A binder for this site on the SnoaL-like domain-containing protein from Rhodobacterales had to cover an exposed stretch of β-sheet where hydrophobic side chains lay among arginines and acidic groups. The chemical problem was to bury the greasy part without leaving nearby charges short of both water and partners. All structures here were computed, and the effect of each edit was inferred from predictions of the interface, with nothing measured.

The target sequence was: MVQLIATQGVLMEGLVEIGRSFVQAMRERRGIASVDEMYAENAQSIEAVVPPVRQFRVTKGREAIKGKREDWLATHELQELDVDGPYVHPPNRFGVRFRAEVTQKATGERMTLREIAIYSVSEGKIVLEEFFMLPK

The starting minibinder, 64 residues long, was: MSLLERLEKRQVKRVLDKEYAKFVKTVLDELDEYKDDFESEGDWEEWAKDQIDEIMDELAKGSN

Predicted structure:
């Protein structure tokens, strides 16, 4: 019932709860607030761009990550957002699939974003986010 | 470890294996949507295999 599975289940339940809270925050468009609530101060963000260009962007620190999200939302309108997850992998990681319909405010251009993200958790906070398949 | 404990650990593992498989499928579905960005299906396949391997390896990093 709960006891034996609870030791591994407590670790899994904690990770699941963090992942579910994160996904819910994204679905509710609380992406900025979730950085303050759920990220460690020294969290890092790593972005890998779709080939043929091999580029990585590393953003260090919760405040820098929040600033990046604020800047993006200042220039883009999020028309639709579909968040699928969390896909947990004990002890401390979960994956999320993002699919978004986005309009660039300056041009009116509409595009679909498709991203896979891996989140690493330590001491109940997100310490690393890694995005894959980012558009140029 | 008792028999009940072993059976419960196996059940937890099966749940986790199913979650892993769902994520693989989800990633593959998203990779498929990039097919038209490549000159050939072969080029897309090579890229997609590299992407899924990298993503799943990162998810499982430290579990080996």
């Amino acid at each position: 019932m709960v006891q034996l599975i609870a030791t591994q289940g407590v670790l899994m339940e904690g990770l699941v709860e963090i992942g579910r809270s994160f996904v819910q925050a994204m679905r509710e468009r609380r992406g900025i607030a979730s950085v303050d609530e759920m990220y460690a101060e020294n969290a890092q963000s790593i972005e890998a761009v779709v080939p043929p260009v091999r580029q990585f962007r590393v953003t260090k620190g919760r405040e820098a990550i929040k600033g990046k999200r604020e800047d993006w939302l200042a220039t883009h309108e999020l028309q639709e957002l579909d968040v699928d997850g969390p896909y947990v992998h004990p002890p401390n990681r979960f994956g999320v699939r993002f699919r978004a319909e986005v309009t660039q405010k300056a041009t009116g251009e509409r595009m679909t974003l498709r991203e896979i993200a891996i989140y690493s958790v330590s001491e109940g906070k997100i310490v690393l986010e890694e995005f894959f398949m980012l558009p140029k | 470890m008792s028999l009940l404990e072993r059976l419960e650990k196996r059940q937890v593992k099966r749940v986790l294996d199913k979650e892993y498989a769902k994520f693989v499928k989800t990633v593959l579905d998203e990779l498929d949507e990039y097919k038209d960005d490549f000159e050939s299906e072969g080029d897309w396949e090579e890229w997609a295999k590299d992407q899924i391997d990298e993503i799943m390896d990162e998810l499982a990093k430290g579990s080996n």

The binder laid two helices against the sheet. The first set F23 against target Y87, G95, I116 and I118, and paired E30 and E33 with target arginines. The second brought W47, I55 and L59 onto a surface running from target V50 past F132 to H89.

With F23->L, the binder was predicted to hold the target far less tightly than the starting design, and it no longer had a reliable placement. Target G95 has no side chain, so it probably left a shallow hollow that a flat ring covered better than a branched leucine.

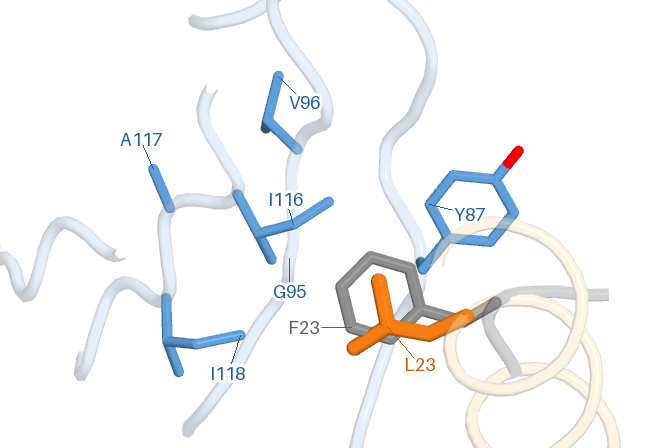
Binder F23->L, with the old side chain in gray, the new in orange, and target residues including Y87, G95, I116 and I118 in blue. Each close-up shows one of several predicted models, with close polar atoms joined by dashes; the text goes by what most predictions agree on, which may be fewer bonds.

Relative to the incumbent, still the starting design, F38->M made the predicted interaction much weaker. Binder F38 sat in the loop between the helices without a consistent target contact, yet the docking became uncertain. Its ring may have braced the turn, but the contacts offered no explanation.

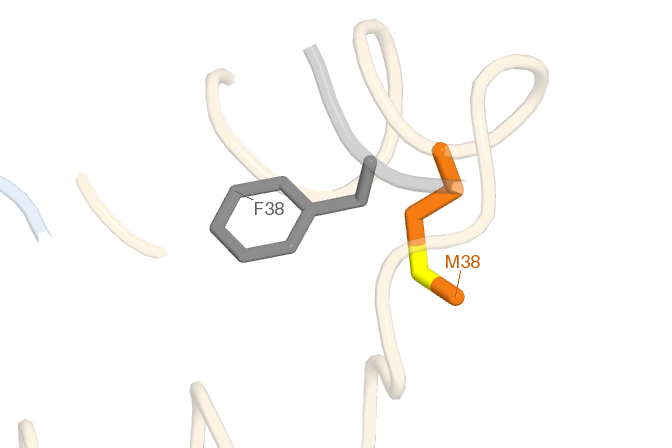
Binder F38->M overlaid on the earlier pose, with no target residue near enough to draw.

Against the target, the E58->R design was computed to perform worse than the incumbent. On the second helix, E58 had sat close to the like charge of target E130, and arginine turned that into a salt bridge. However, the backbone hydrogen bonds from binder positions 58 and 61 to target R93 disappeared, and binder W47 left target V50 and P51. Those losses perhaps outweighed both the bridge and new contacts with target M133 and P135.

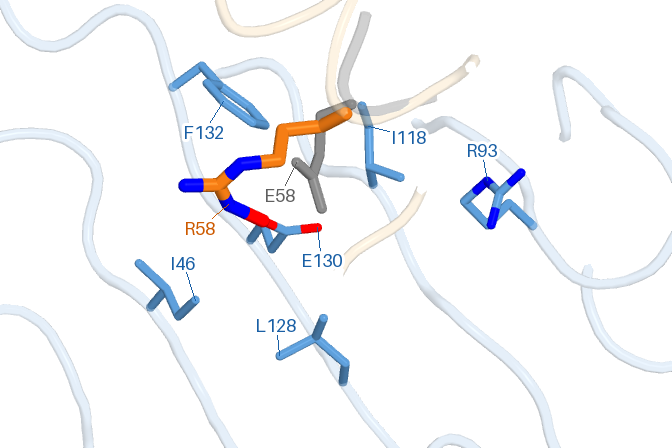
Binder E58->R beside target R93, I118, E130 and F132.

Given D17->N, the design was expected to fall far short of the incumbent. This first-helix aspartate had no persistent partner on the target, so the contacts did not explain why neutralizing it left the complex poorly defined.

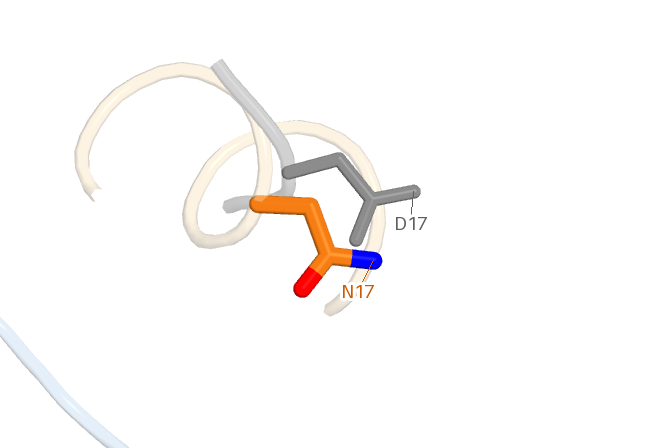
Binder D17->N, with no target residue within drawing range.

For T26->S versus the incumbent, the prediction was much weaker binding, with no settled arrangement of the chains. Binder T26, on the first helix, had hydrogen-bonded to target Y87 and rested against R97. Serine kept the hydroxyl but lacked the methyl group, which suggested that nonpolar bulk mattered here.

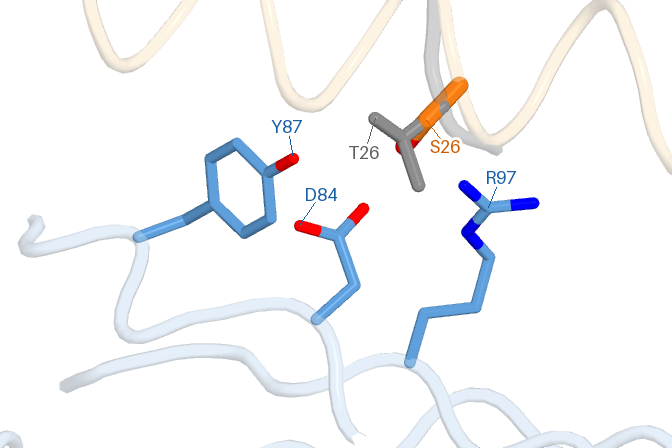
Binder T26->S beside target D84, Y87 and R97.

With K22->G, E58->A, L59->N and A60->W together, modelled binding was far weaker and the placement unreliable. Glycine removed a side chain that had leaned on target Y87, and alanine cut back one against target E130 and F132. Asparagine put a polar group where leucine had met target F94 and I118, while tryptophan added bulk by target H89. Any of these could have contributed.

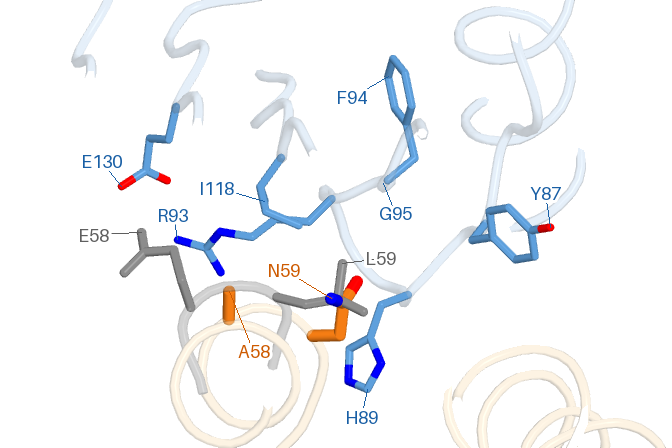
Binder L59->N and E58->A overlaid on the earlier pose, near target H89, R93, F94, I118 and E130.

Relative to the incumbent, E8->P, L31->M, W47->E and L59->Y greatly weakened the predicted interaction, leaving no trustworthy docking. Binder E8 had touched target I5, L31 and W47 had shared target M133, and L59 had lain on the sheet. Proline within a helix and a charge replacing an interfacial aromatic were plausible liabilities, though neither was tested alone.

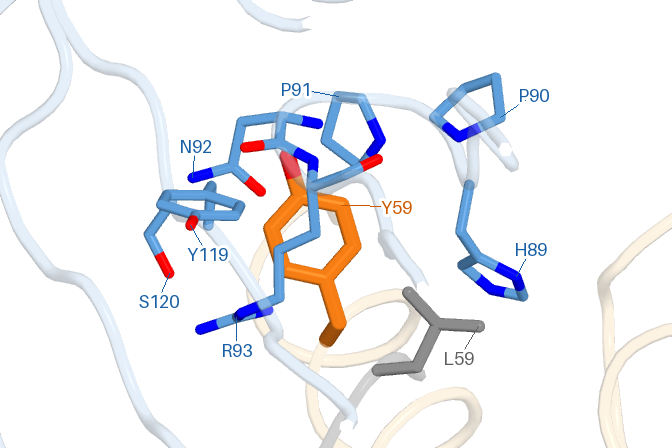
Binder L59->Y overlaid on the earlier pose, near target H89, P90, P91 and R93.

The F23->M design was predicted to perform far worse than the incumbent and found no clear seat on the target. Methionine is hydrophobic and flexible, but like leucine it apparently could not replace the ring between target Y87 and I116.

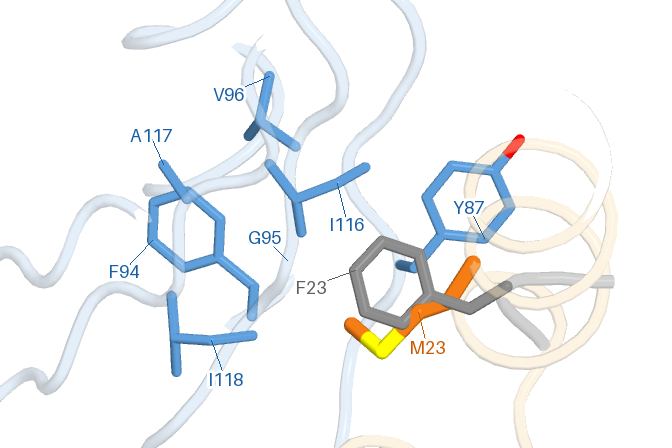
Binder F23->M overlaid on the earlier pose, near target Y87, G95, I116 and I118.

Given Q51->F, the design was expected to surpass the incumbent in binding. The second-helix glutamine had only grazed target F132 and M133, whereas phenylalanine nestled against target V50, P51, I116 and L134, probably filling an underused hydrophobic recess. Elsewhere, binder E19 gained a hydrogen bond to the backbone of target V88, and binder T26 gained one to target D84, while some contacts with target H89 and M133 lapsed. This became the incumbent, carrying F51 forward.

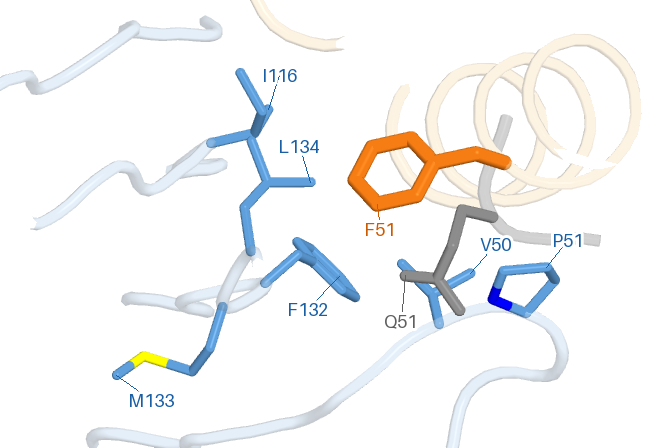
Binder Q51->F among target V50, P51, I116, F132, M133 and L134.

Set against the new incumbent, T26->Y gave much weaker predicted binding and an uncertain orientation. Threonine had fitted against target R97 while hydrogen-bonding to D84 and Y87. Tyrosine was probably too large for that space, as serine had seemed too small.

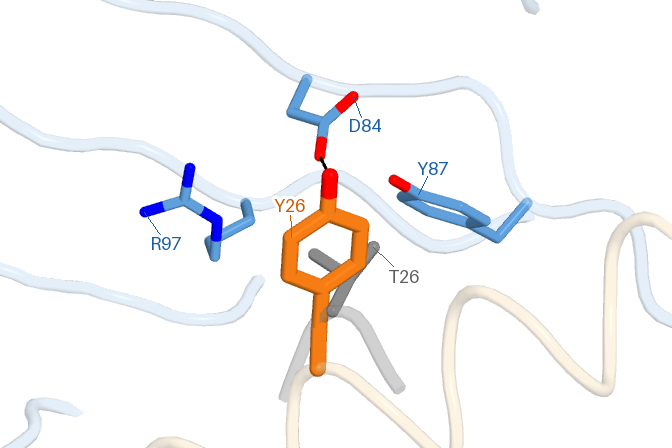
Binder T26->Y beside target D84, Y87 and R97.

With E8->R, F51->N, L59->K and A60->V, the binder was expected to attach far less tightly, and it could not be placed dependably. Binder E8 had only brushed target I5, and A60 had touched target H89. I would sooner suspect the polar replacements for binder F51 and L59, which had both covered hydrophobic surface, but the effects could not be separated.

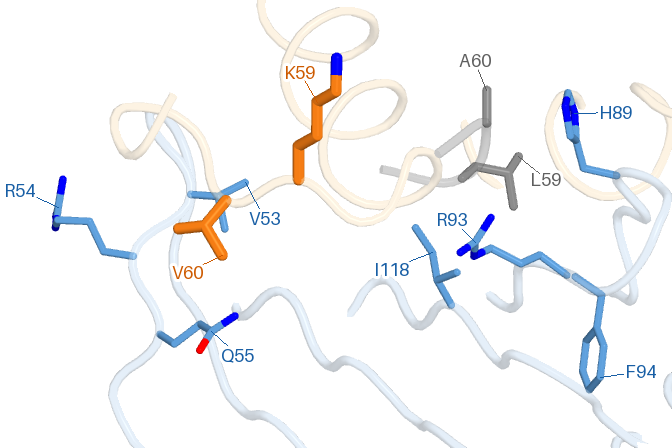
Binder L59->K and A60->V overlaid on the earlier pose, near target H89, R93, F94 and I118.

Relative to the incumbent, D17->N, E19->D, T26->V and I55->V made the predicted interaction stronger. Binder D19 kept the hydrogen bond to the backbone of target V88 and added contact with Y87. Binder V26, shaped much like threonine, gave up the hydrogen bonds and lay against target Y87 and R97, consistent with shape mattering more than the hydroxyl. Binder V55 still met target I116 and F132, and binder N17 remained off the interface. Nearby, binder F23 reached target V96 and binder K61 leaned on target R93, although binder F51 lost target I116.

All four edits passed into the new incumbent, and none could be credited individually. Notably, D17->N had been very damaging alone in the starting design, so its effect seemed to depend on the surrounding sequence.

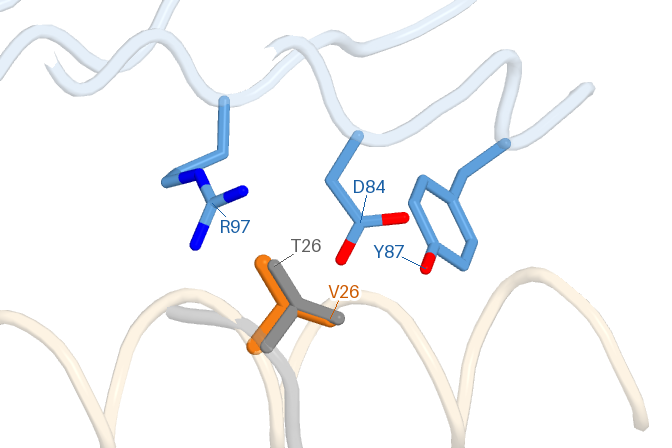
Binder T26->V beside target D84, Y87 and R97.

Against the target, the E54->R design was computed to perform about on par with the incumbent, and it was not kept. The second-helix glutamate had rested on target V50 and V53, while arginine merely skimmed P51 and F132. Binder D50 lost target P51 and binder F51 regained target I116, so small changes may have balanced out.

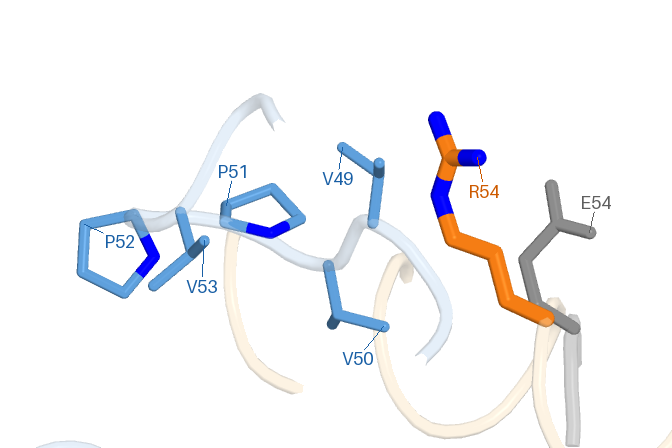
Binder E54->R beside target V49, V50, P51, P52 and V53.

Given E5->D, the design was expected to roughly equal the incumbent, which stayed in place. Near the start of the first helix, the shorter acid retained little of the contact with target M1, and binder K61 stopped leaning on target R93. Neither contact appeared to contribute much.

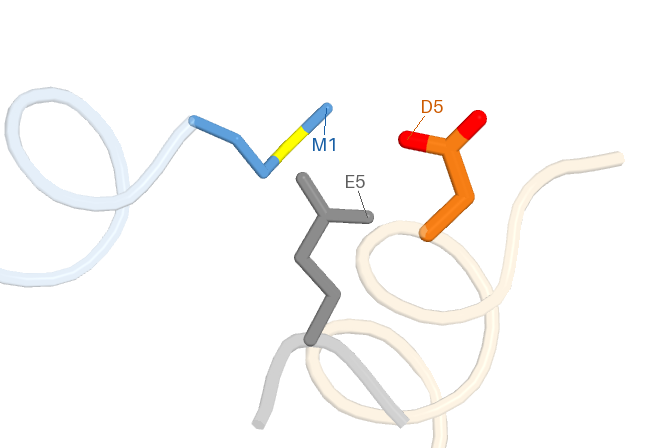
Binder E5->D beside target M1, with the old binder overlaid on the new pose.

For D19->W, F23->I, Y34->W and E54->W versus the incumbent, the prediction was far weaker binding without a well-defined complex. Tryptophans replaced the side chains that had hydrogen-bonded to the target backbone at V88 and P135, and another added bulk by target V50 and V53. Crowding was possible, but the binder had also lost its ring at position 23.

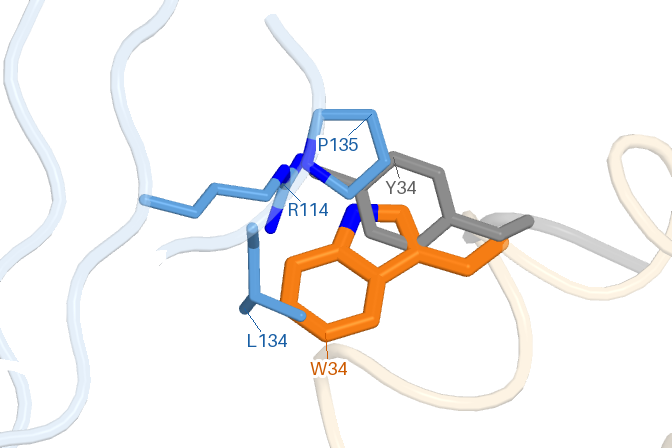
Binder Y34->W overlaid on the earlier pose, near target R114, L134 and P135.

With F23->I alone, the binder was predicted to grip the target far less tightly, and its position was again unresolved. The ring had spanned target Y87, G95, V96 and I116, a surface that β-branched isoleucine presumably could not match. This edit sufficed for a large loss, though that did not show the preceding tryptophans to be harmless.

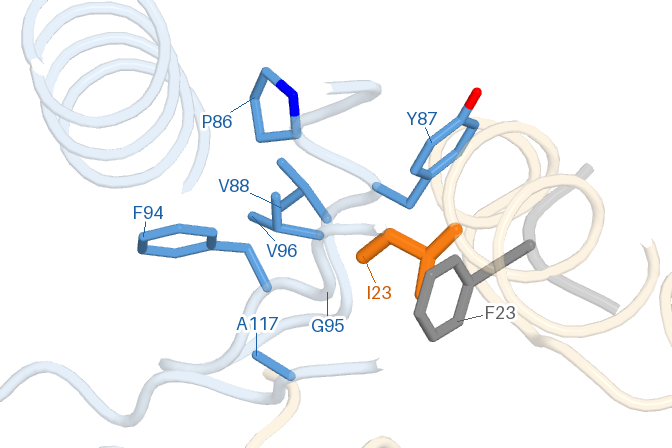
Binder F23->I overlaid on the earlier pose, near target Y87, F94, G95 and V96.

Relative to the incumbent, D50->E left the modelled interaction about as strong, and it was not adopted. Both acids reached from the second helix to target P51, so the extra methylene apparently added little.

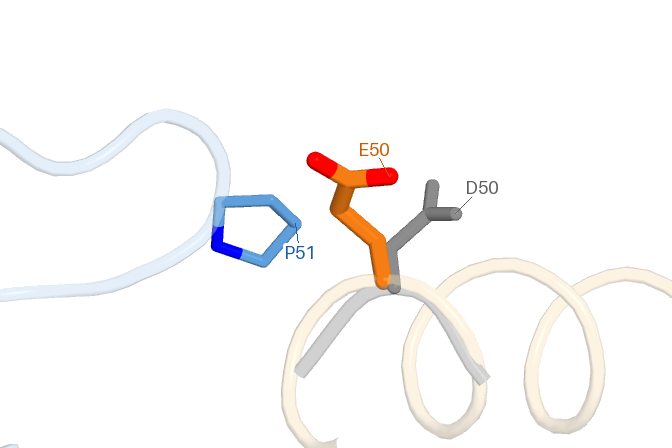
Binder D50->E beside target P51.

The best design overall carried D17->N, E19->D, T26->V, Q51->F and I55->V. It was predicted to bind far better than the starting design, with a confidently modelled interface.

Its sequence was: MSLLERLEKRQVKRVLNKDYAKFVKVVLDELDEYKDDFESEGDWEEWAKDFIDEVMDELAKGSN

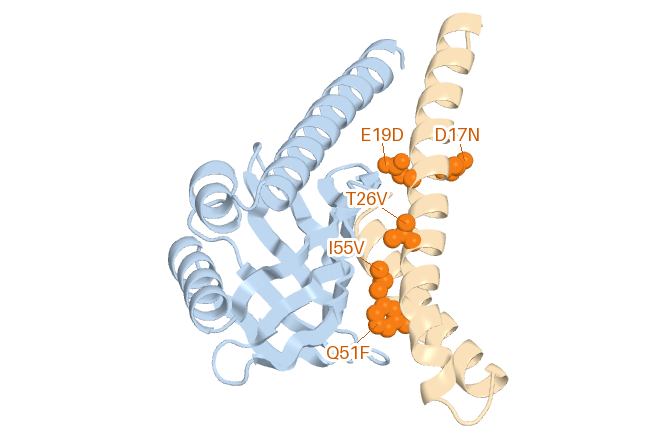
The whole final complex, with the target in pale blue, the binder in pale orange and side chains that differ from the start as orange spheres.

The predictions favored a phenylalanine on each binder helix: F23 over target G95, between Y87 and I116, and F51 against target V50, F132 and L134. Binder position 26 suited a compact β-branched residue, threonine or valine. The best design also kept hydrophobic binder residues V27, L31, W47, V55 and L59 against the target. Around them, binder D19 and Y34 hydrogen-bonded to the target backbone, E30 paired with target R97, R99 and R114, and binder E33 also paired with R114. These supporting roles rested on modelled contacts, since no single edit tested them.

The predictions tolerated the single edits tried at binder positions 5, 50 and 54. They disfavored aliphatic replacements for binder F23, serine or tyrosine at 26, methionine at loop position 38, and arginine at 58 despite its salt bridge. Combinations that put polar residues at binder positions 47, 51 or 59 also fared poorly, so keeping those positions hydrophobic looked the safer choice.